Designing a helical binder for a TraR/DksA zinc finger protein

The chemical problem at this site is that charge and grease lie side by side. Our target, a TraR/DksA C4-type zinc finger protein from Actinomycetes, presents arginines and glutamates interspersed with small hydrophobic side chains, and a binder has to cover the nonpolar surface without stranding the charges. All the structures and binding effects we discuss come from prediction, not from laboratory measurement.

Here is the target: MLLGLRAEVSARVERIEAELHTLTLSRADANDDDEHDPEGVTLSTEWSRLTGLAAQARSDLAEVLAALERWDAGSYGVCTRCGLQIPPERLEVRPFAEHCVACASKSR

And here is our starting minibinder: SELERLSAAQLRQKLADLRRRRRSLASLYRRRILAARQNSESTAELFREYDRKEEKIVAVMIAIERVLRRQQQ

The binder has two helices joined by a loop. The first lies along target P87, E89 and E92, and the second faces R90, V93, R94, V101 and S105. Each variant is built on the best design so far, which we call the template, and compared with it.

We begin with binder changes D51->L, E55->Q and V58->L, which are predicted to lower binding sharply. In the second helix, D51 forms salt bridges with target R90 and R94, E55 hydrogen-bonds to S105, and V58 rests against V101. The variant cannot be placed reliably. Leucine cannot compensate two arginines, a plausible cause, though the changes are not separated.

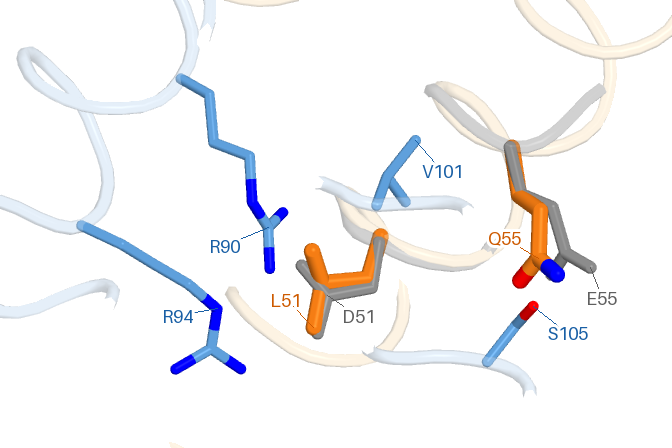
Binder E55->Q and D51->L, overlaid on the earlier pose near target R90, R94, V101 and S105, with old side chains gray, new ones orange and target residues blue. These views use one predicted model apiece and draw its polar contacts as dashes; the discussion ignores those that don't recur across predictions.

Next come E54->M and E55->K, and predicted binding worsens greatly, with no trustworthy pose. Binder E54 both pairs with target R90 and lies against R90 and V101. Methionine could supply the nonpolar contact but has no charge, while lysine reverses the charge next door.

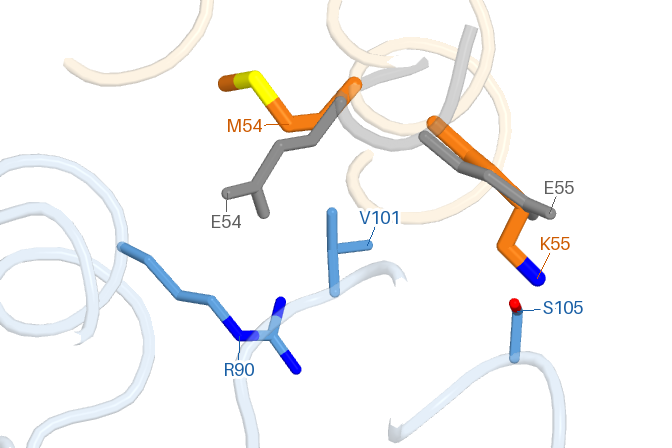
Binder E54->M and E55->K, overlaid on the earlier pose near target R90, V101 and S105.

Given R22->H, F47->L and Y50->F, the variant is expected to surpass the template. In the first helix, H22 gives up a salt bridge to target E89 but touches both P87 and E89. In the second, L47 still meets V93 and R94, and F50 covers R90 and V93 without tyrosine's hydroxyl. Binder Y29 also settles against V93. A snugger fit around that valine may be responsible, but no single change can claim it. This becomes our template.

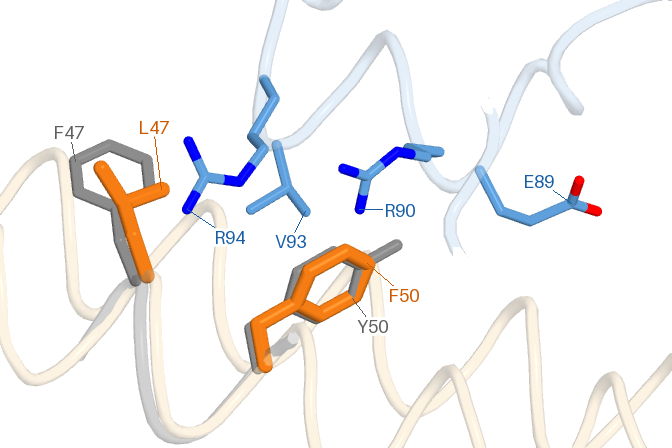
Binder Y50->F and F47->L beside target E89, R90, V93 and R94.

With S40->L and A59->M, the modelled hold on the target tightens. Serine, in the binder's loop, only grazes target L53. Leucine lies against R15, whose long stem offers nonpolar surface, and the loop gains a backbone hydrogen bond with R49. Binder Q38 gains one with R15. In the second helix, M59 reaches A102, where alanine had no lasting contact, and E55 still touches S105 but loses its hydrogen bond. The interface appears to broaden, and we carry both changes forward.

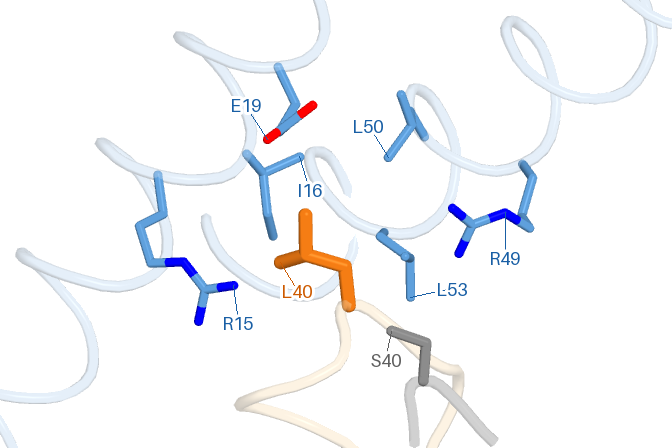
Binder S40->L among target R15, I16, E19, R49, L50 and L53.

Introducing R30->E, F50->W and E54->L is predicted to lower binding severely, and the pose becomes uncertain. Binder R30 lies against target E92, so glutamate there would bring like charges together. Tryptophan may crowd R90 and V93, and leucine removes a salt bridge to R90. Any of these could be responsible.

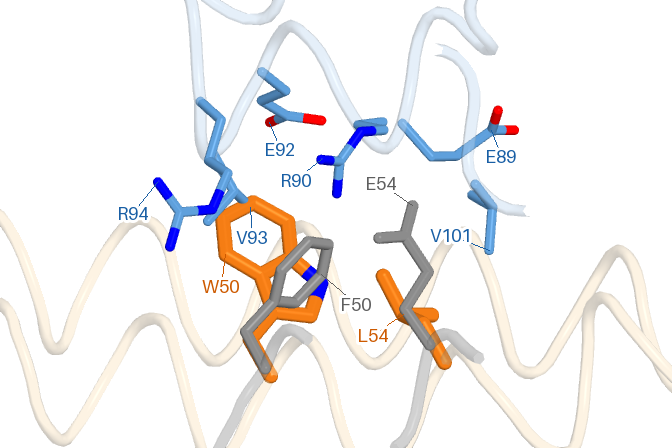
Binder F50->W and E54->L, overlaid on the earlier pose near target R90, V93 and V101.

For S27->G, E54->Q and M59->R, predicted binding holds about level, so we keep the template. Binder position 27 only brushes target E92 either way, and R59 loses methionine's contact with A102. Q54 stays against R90 and V101, replacing the salt bridge with a hydrogen bond. This suggests that a polar partner for R90 can suffice here, even without a charge.

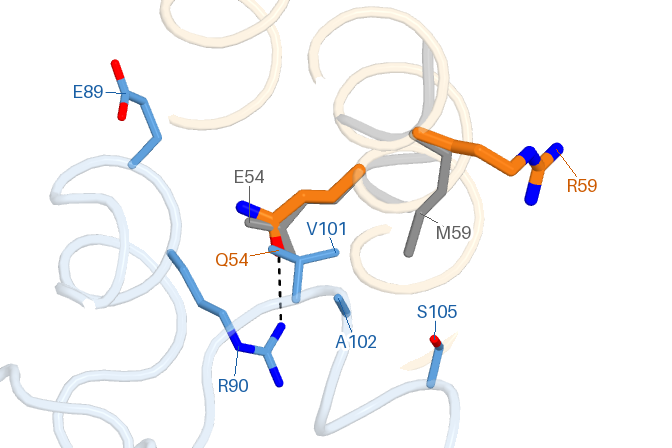
Binder E54->Q and M59->R near target R90, V101, A102 and S105.

Given E55->K and R66->A, the variant should roughly equal the template in predicted binding, and is not adopted. Binder K55 touches target S105 as glutamate does, and position 66 has no sustained contact before or after. Since lysine is tolerated here, suspicion for the earlier E54->M and E55->K result shifts toward methionine, although that template was different.

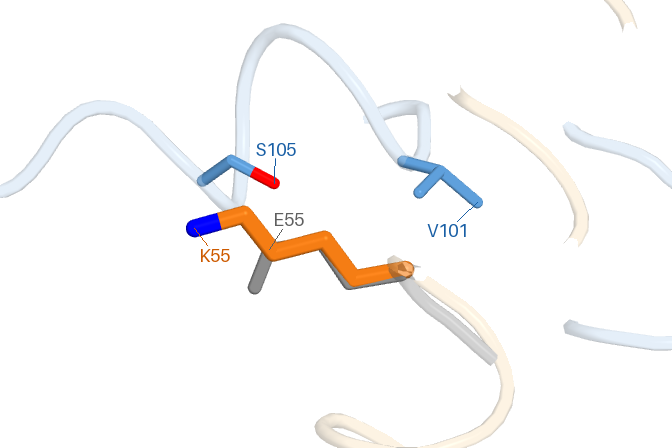
Binder E55->K beside target V101 and S105.

With R30->Y, F50->V and V58->W, the computed hold loosens drastically, leaving no dependable pose. Binder position 30 loses its positive charge beside target E92. Valine probably covers too little of R90 and V93, while tryptophan may be too large against V101.

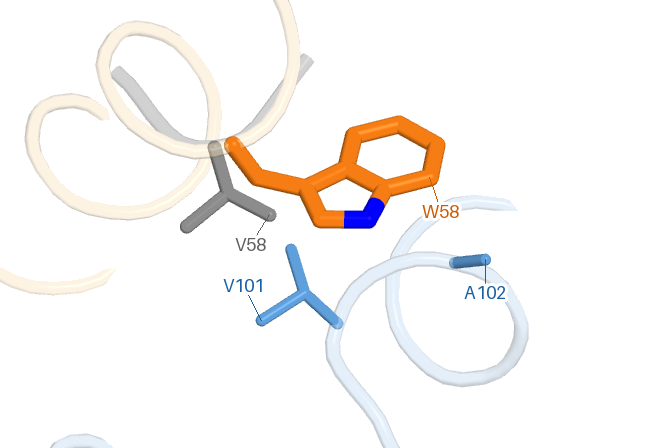
Binder V58->W beside target V101 and A102.

Introducing L40->R, L47->M and F50->Y is expected to lower binding greatly. Binder R40 forms a salt bridge with target E19, but the loop's contacts with R15 and R49 disappear, along with Q38's backbone bond. M47 still touches R94. Y50 keeps V93 and hydrogen-bonds to the E89 backbone, but leaves R90, and binder Y29 leaves V93. The new polar bonds apparently do not repay what is lost.

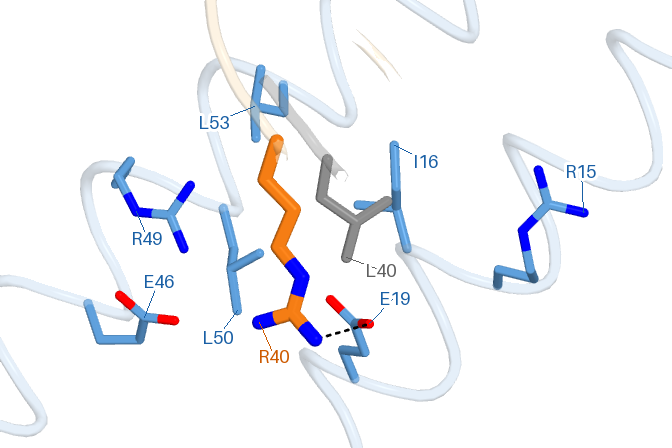
Binder L40->R among target R15, I16, E19 and R49.

Now take L40->W and F50->W: predicted binding worsens steeply, and the binder has no convincing placement. Leucine against target R15 and phenylalanine against R90 and V93 both give way to a bulky indole. Crowding is a reasonable guess at either site.

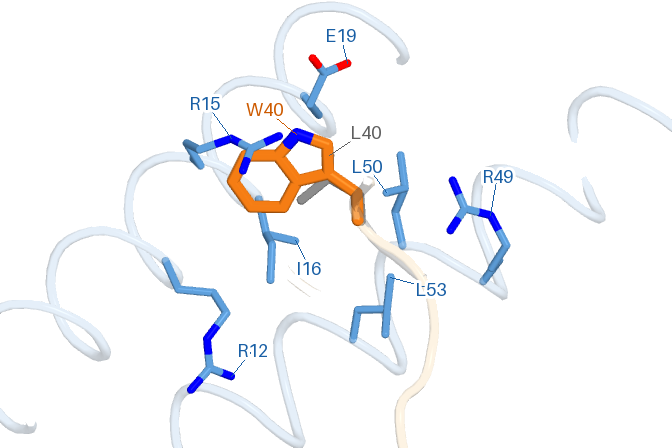
Binder L40->W, overlaid on the earlier pose near target R15, I16, E19 and R49.

Given H22->N, R30->I and R37->M, the variant is expected to bind far less well than the template. Binder R37 touches target R12, so methionine ought to relieve a repulsion. But the other changes replace H22's ring against P87 and E89, and R30's charge beside E92. With no reliable pose, we cannot tell whether that relief is worth anything.

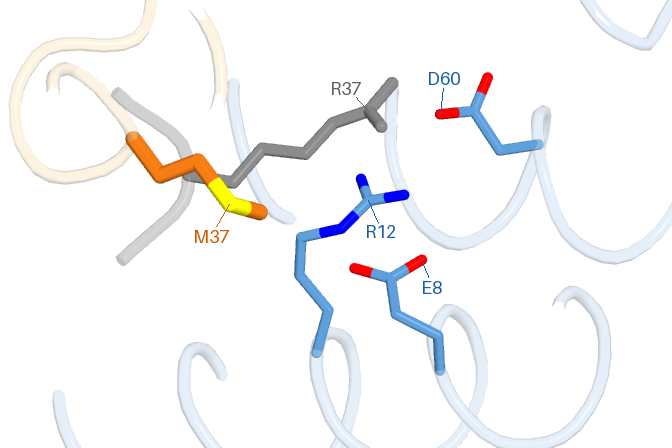
Binder R37->M, overlaid on the earlier pose near target E8, R12 and D60.

With L40->V, E55->V and V58->I, the predicted hold loosens. Binder V40 keeps the backbone bond with target R49 but shifts from R15 to I16, and Q38 loses its bond to R15. V55 moves from S105 to V101, which I58 still touches. Binder L47 gains V93, while R30 leaves E92. Extra hydrophobic contacts seem not to make up for these losses.

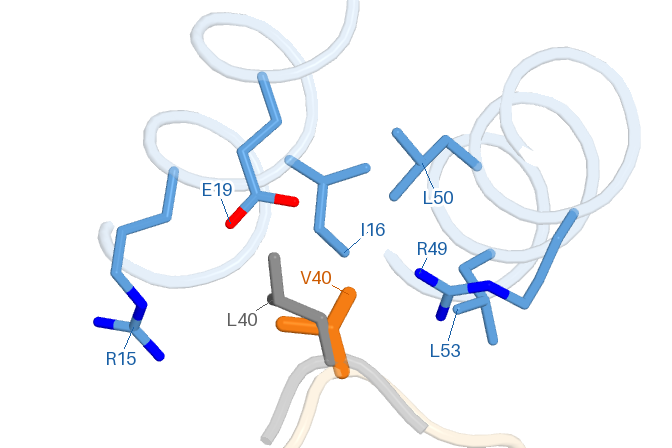
Binder L40->V among target R15, I16 and R49.

Introducing Q38->M, L40->Q and V58->Y is predicted to lower binding. Binder M38 has no persistent contact. Q40 retains the R49 backbone bond and hydrogen-bonds to target E19, but no longer covers R15. Y58 spans V101 and A102, while binder M59 loses A102. Again, weaker predicted binding accompanies the release of R15.

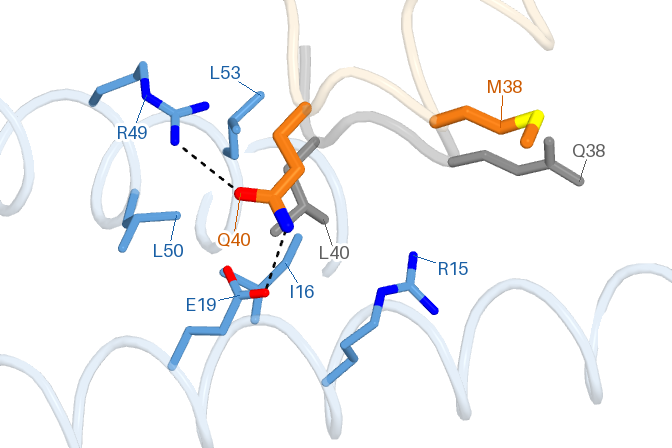
Binder L40->Q and Q38->M near target R15, E19 and R49.

We turn to L47->F, E54->L and V58->I, where predicted binding falls a long way and the pose is unresolved. Binder F47 beside target R94, and I58 beside V101, have each appeared in well-defined complexes. That points toward L54, which cannot hydrogen-bond to R90, although the change is not isolated.

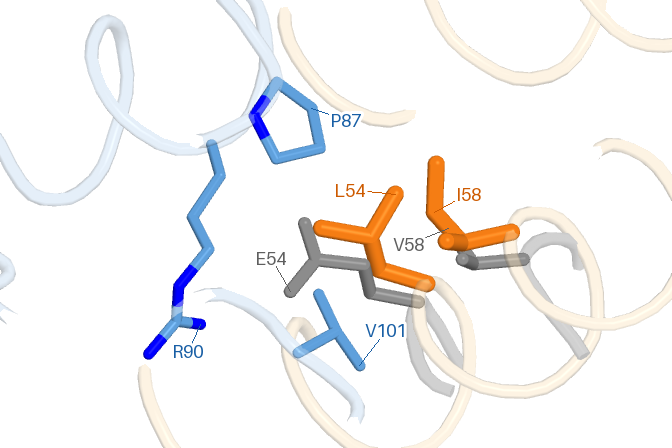
Binder E54->L and V58->I near target P87, R90 and V101.

Given R23->K and A26->R, the variant is expected to fall short of the template. Binder K23 touches target E89 but loses arginine's salt bridge. R26 keeps alanine's contact with E89, reaches E92 and V93, and pairs with E92, while binder Y29 loses V93. The long arginine may be competing with that tyrosine for the same surface.

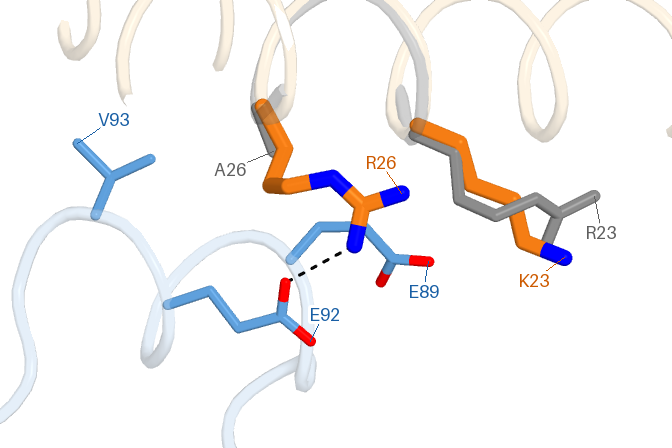
Binder A26->R and R23->K beside target E89, E92 and V93.

With F50->M and D51->S, the modelled hold loosens dramatically, and no credible pose emerges. The binder loses a ring over target R90 and V93, and a carboxylate pairing with R90 and R94. A flexible methionine and a short, neutral serine probably cannot do the same jobs.

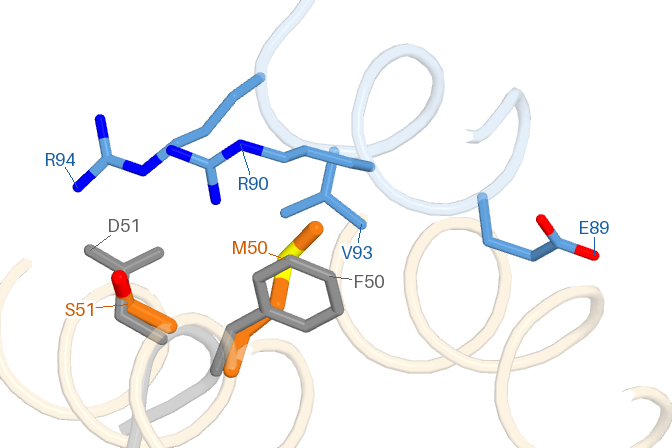
Binder D51->S and F50->M, overlaid on the earlier pose near target R90, V93 and R94.

Introducing R30->K, I33->T and L40->I is predicted to lower binding. Binder K30 only skims target E92 and V93, and T33 loses isoleucine's faint contact with V93. I40 keeps the R49 backbone bond but lies against I16 and E19 instead of R15, and Q38's bond goes too. As with valine, branching near the backbone may steer the side chain away from R15.

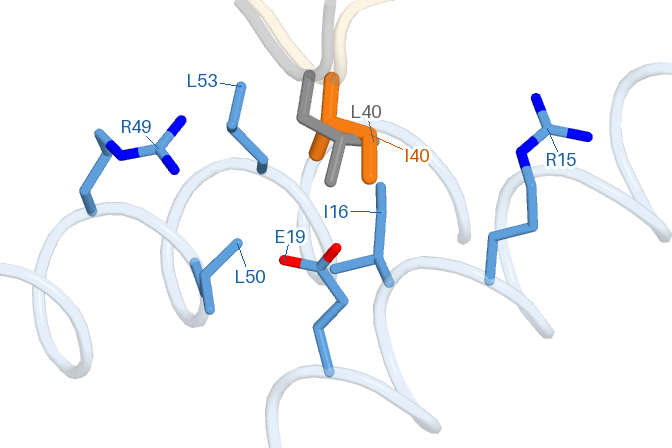
Binder L40->I among target R15, I16, E19 and R49.

The best design therefore combines R22->H, F47->L, Y50->F, S40->L and A59->M. Its interface is confidently modelled, and it is predicted to bind far better than the start.

Here is its sequence: SELERLSAAQLRQKLADLRRRHRSLASLYRRRILAARQNLESTAELLREFDRKEEKIVMVMIAIERVLRRQQQ

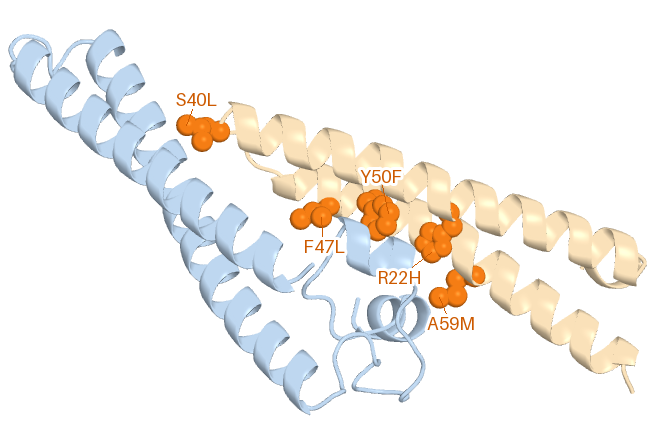
The final complex, with the target pale blue, the binder pale orange and side chains that differ from the start as orange spheres.

So what does this target want? Remembering that the changes came in groups, the predictions favor polar partners for target R90 and R94: aspartate at binder position 51, and glutamate, or perhaps glutamine, at 54. They favor phenylalanine at 50, with L47 and Y29 nearby, around target R90, V93 and R94, and a compact valine at 58 against V101. Along the first helix they favor H22, a small A26, and arginines at 23 and 30 facing target E89 and E92. In the loop they favor leucine at 40 against target R15, with backbone bonds from that position to R49 and from Q38 to R15.

Binder positions 27, 55, 59 and 66 look more forgiving. The predictions argue against hydrophobic replacements at 51 or 54, tryptophan at 40, 50 or 58, and giving up the contact with target R15 or crowding V93 just to add a salt bridge.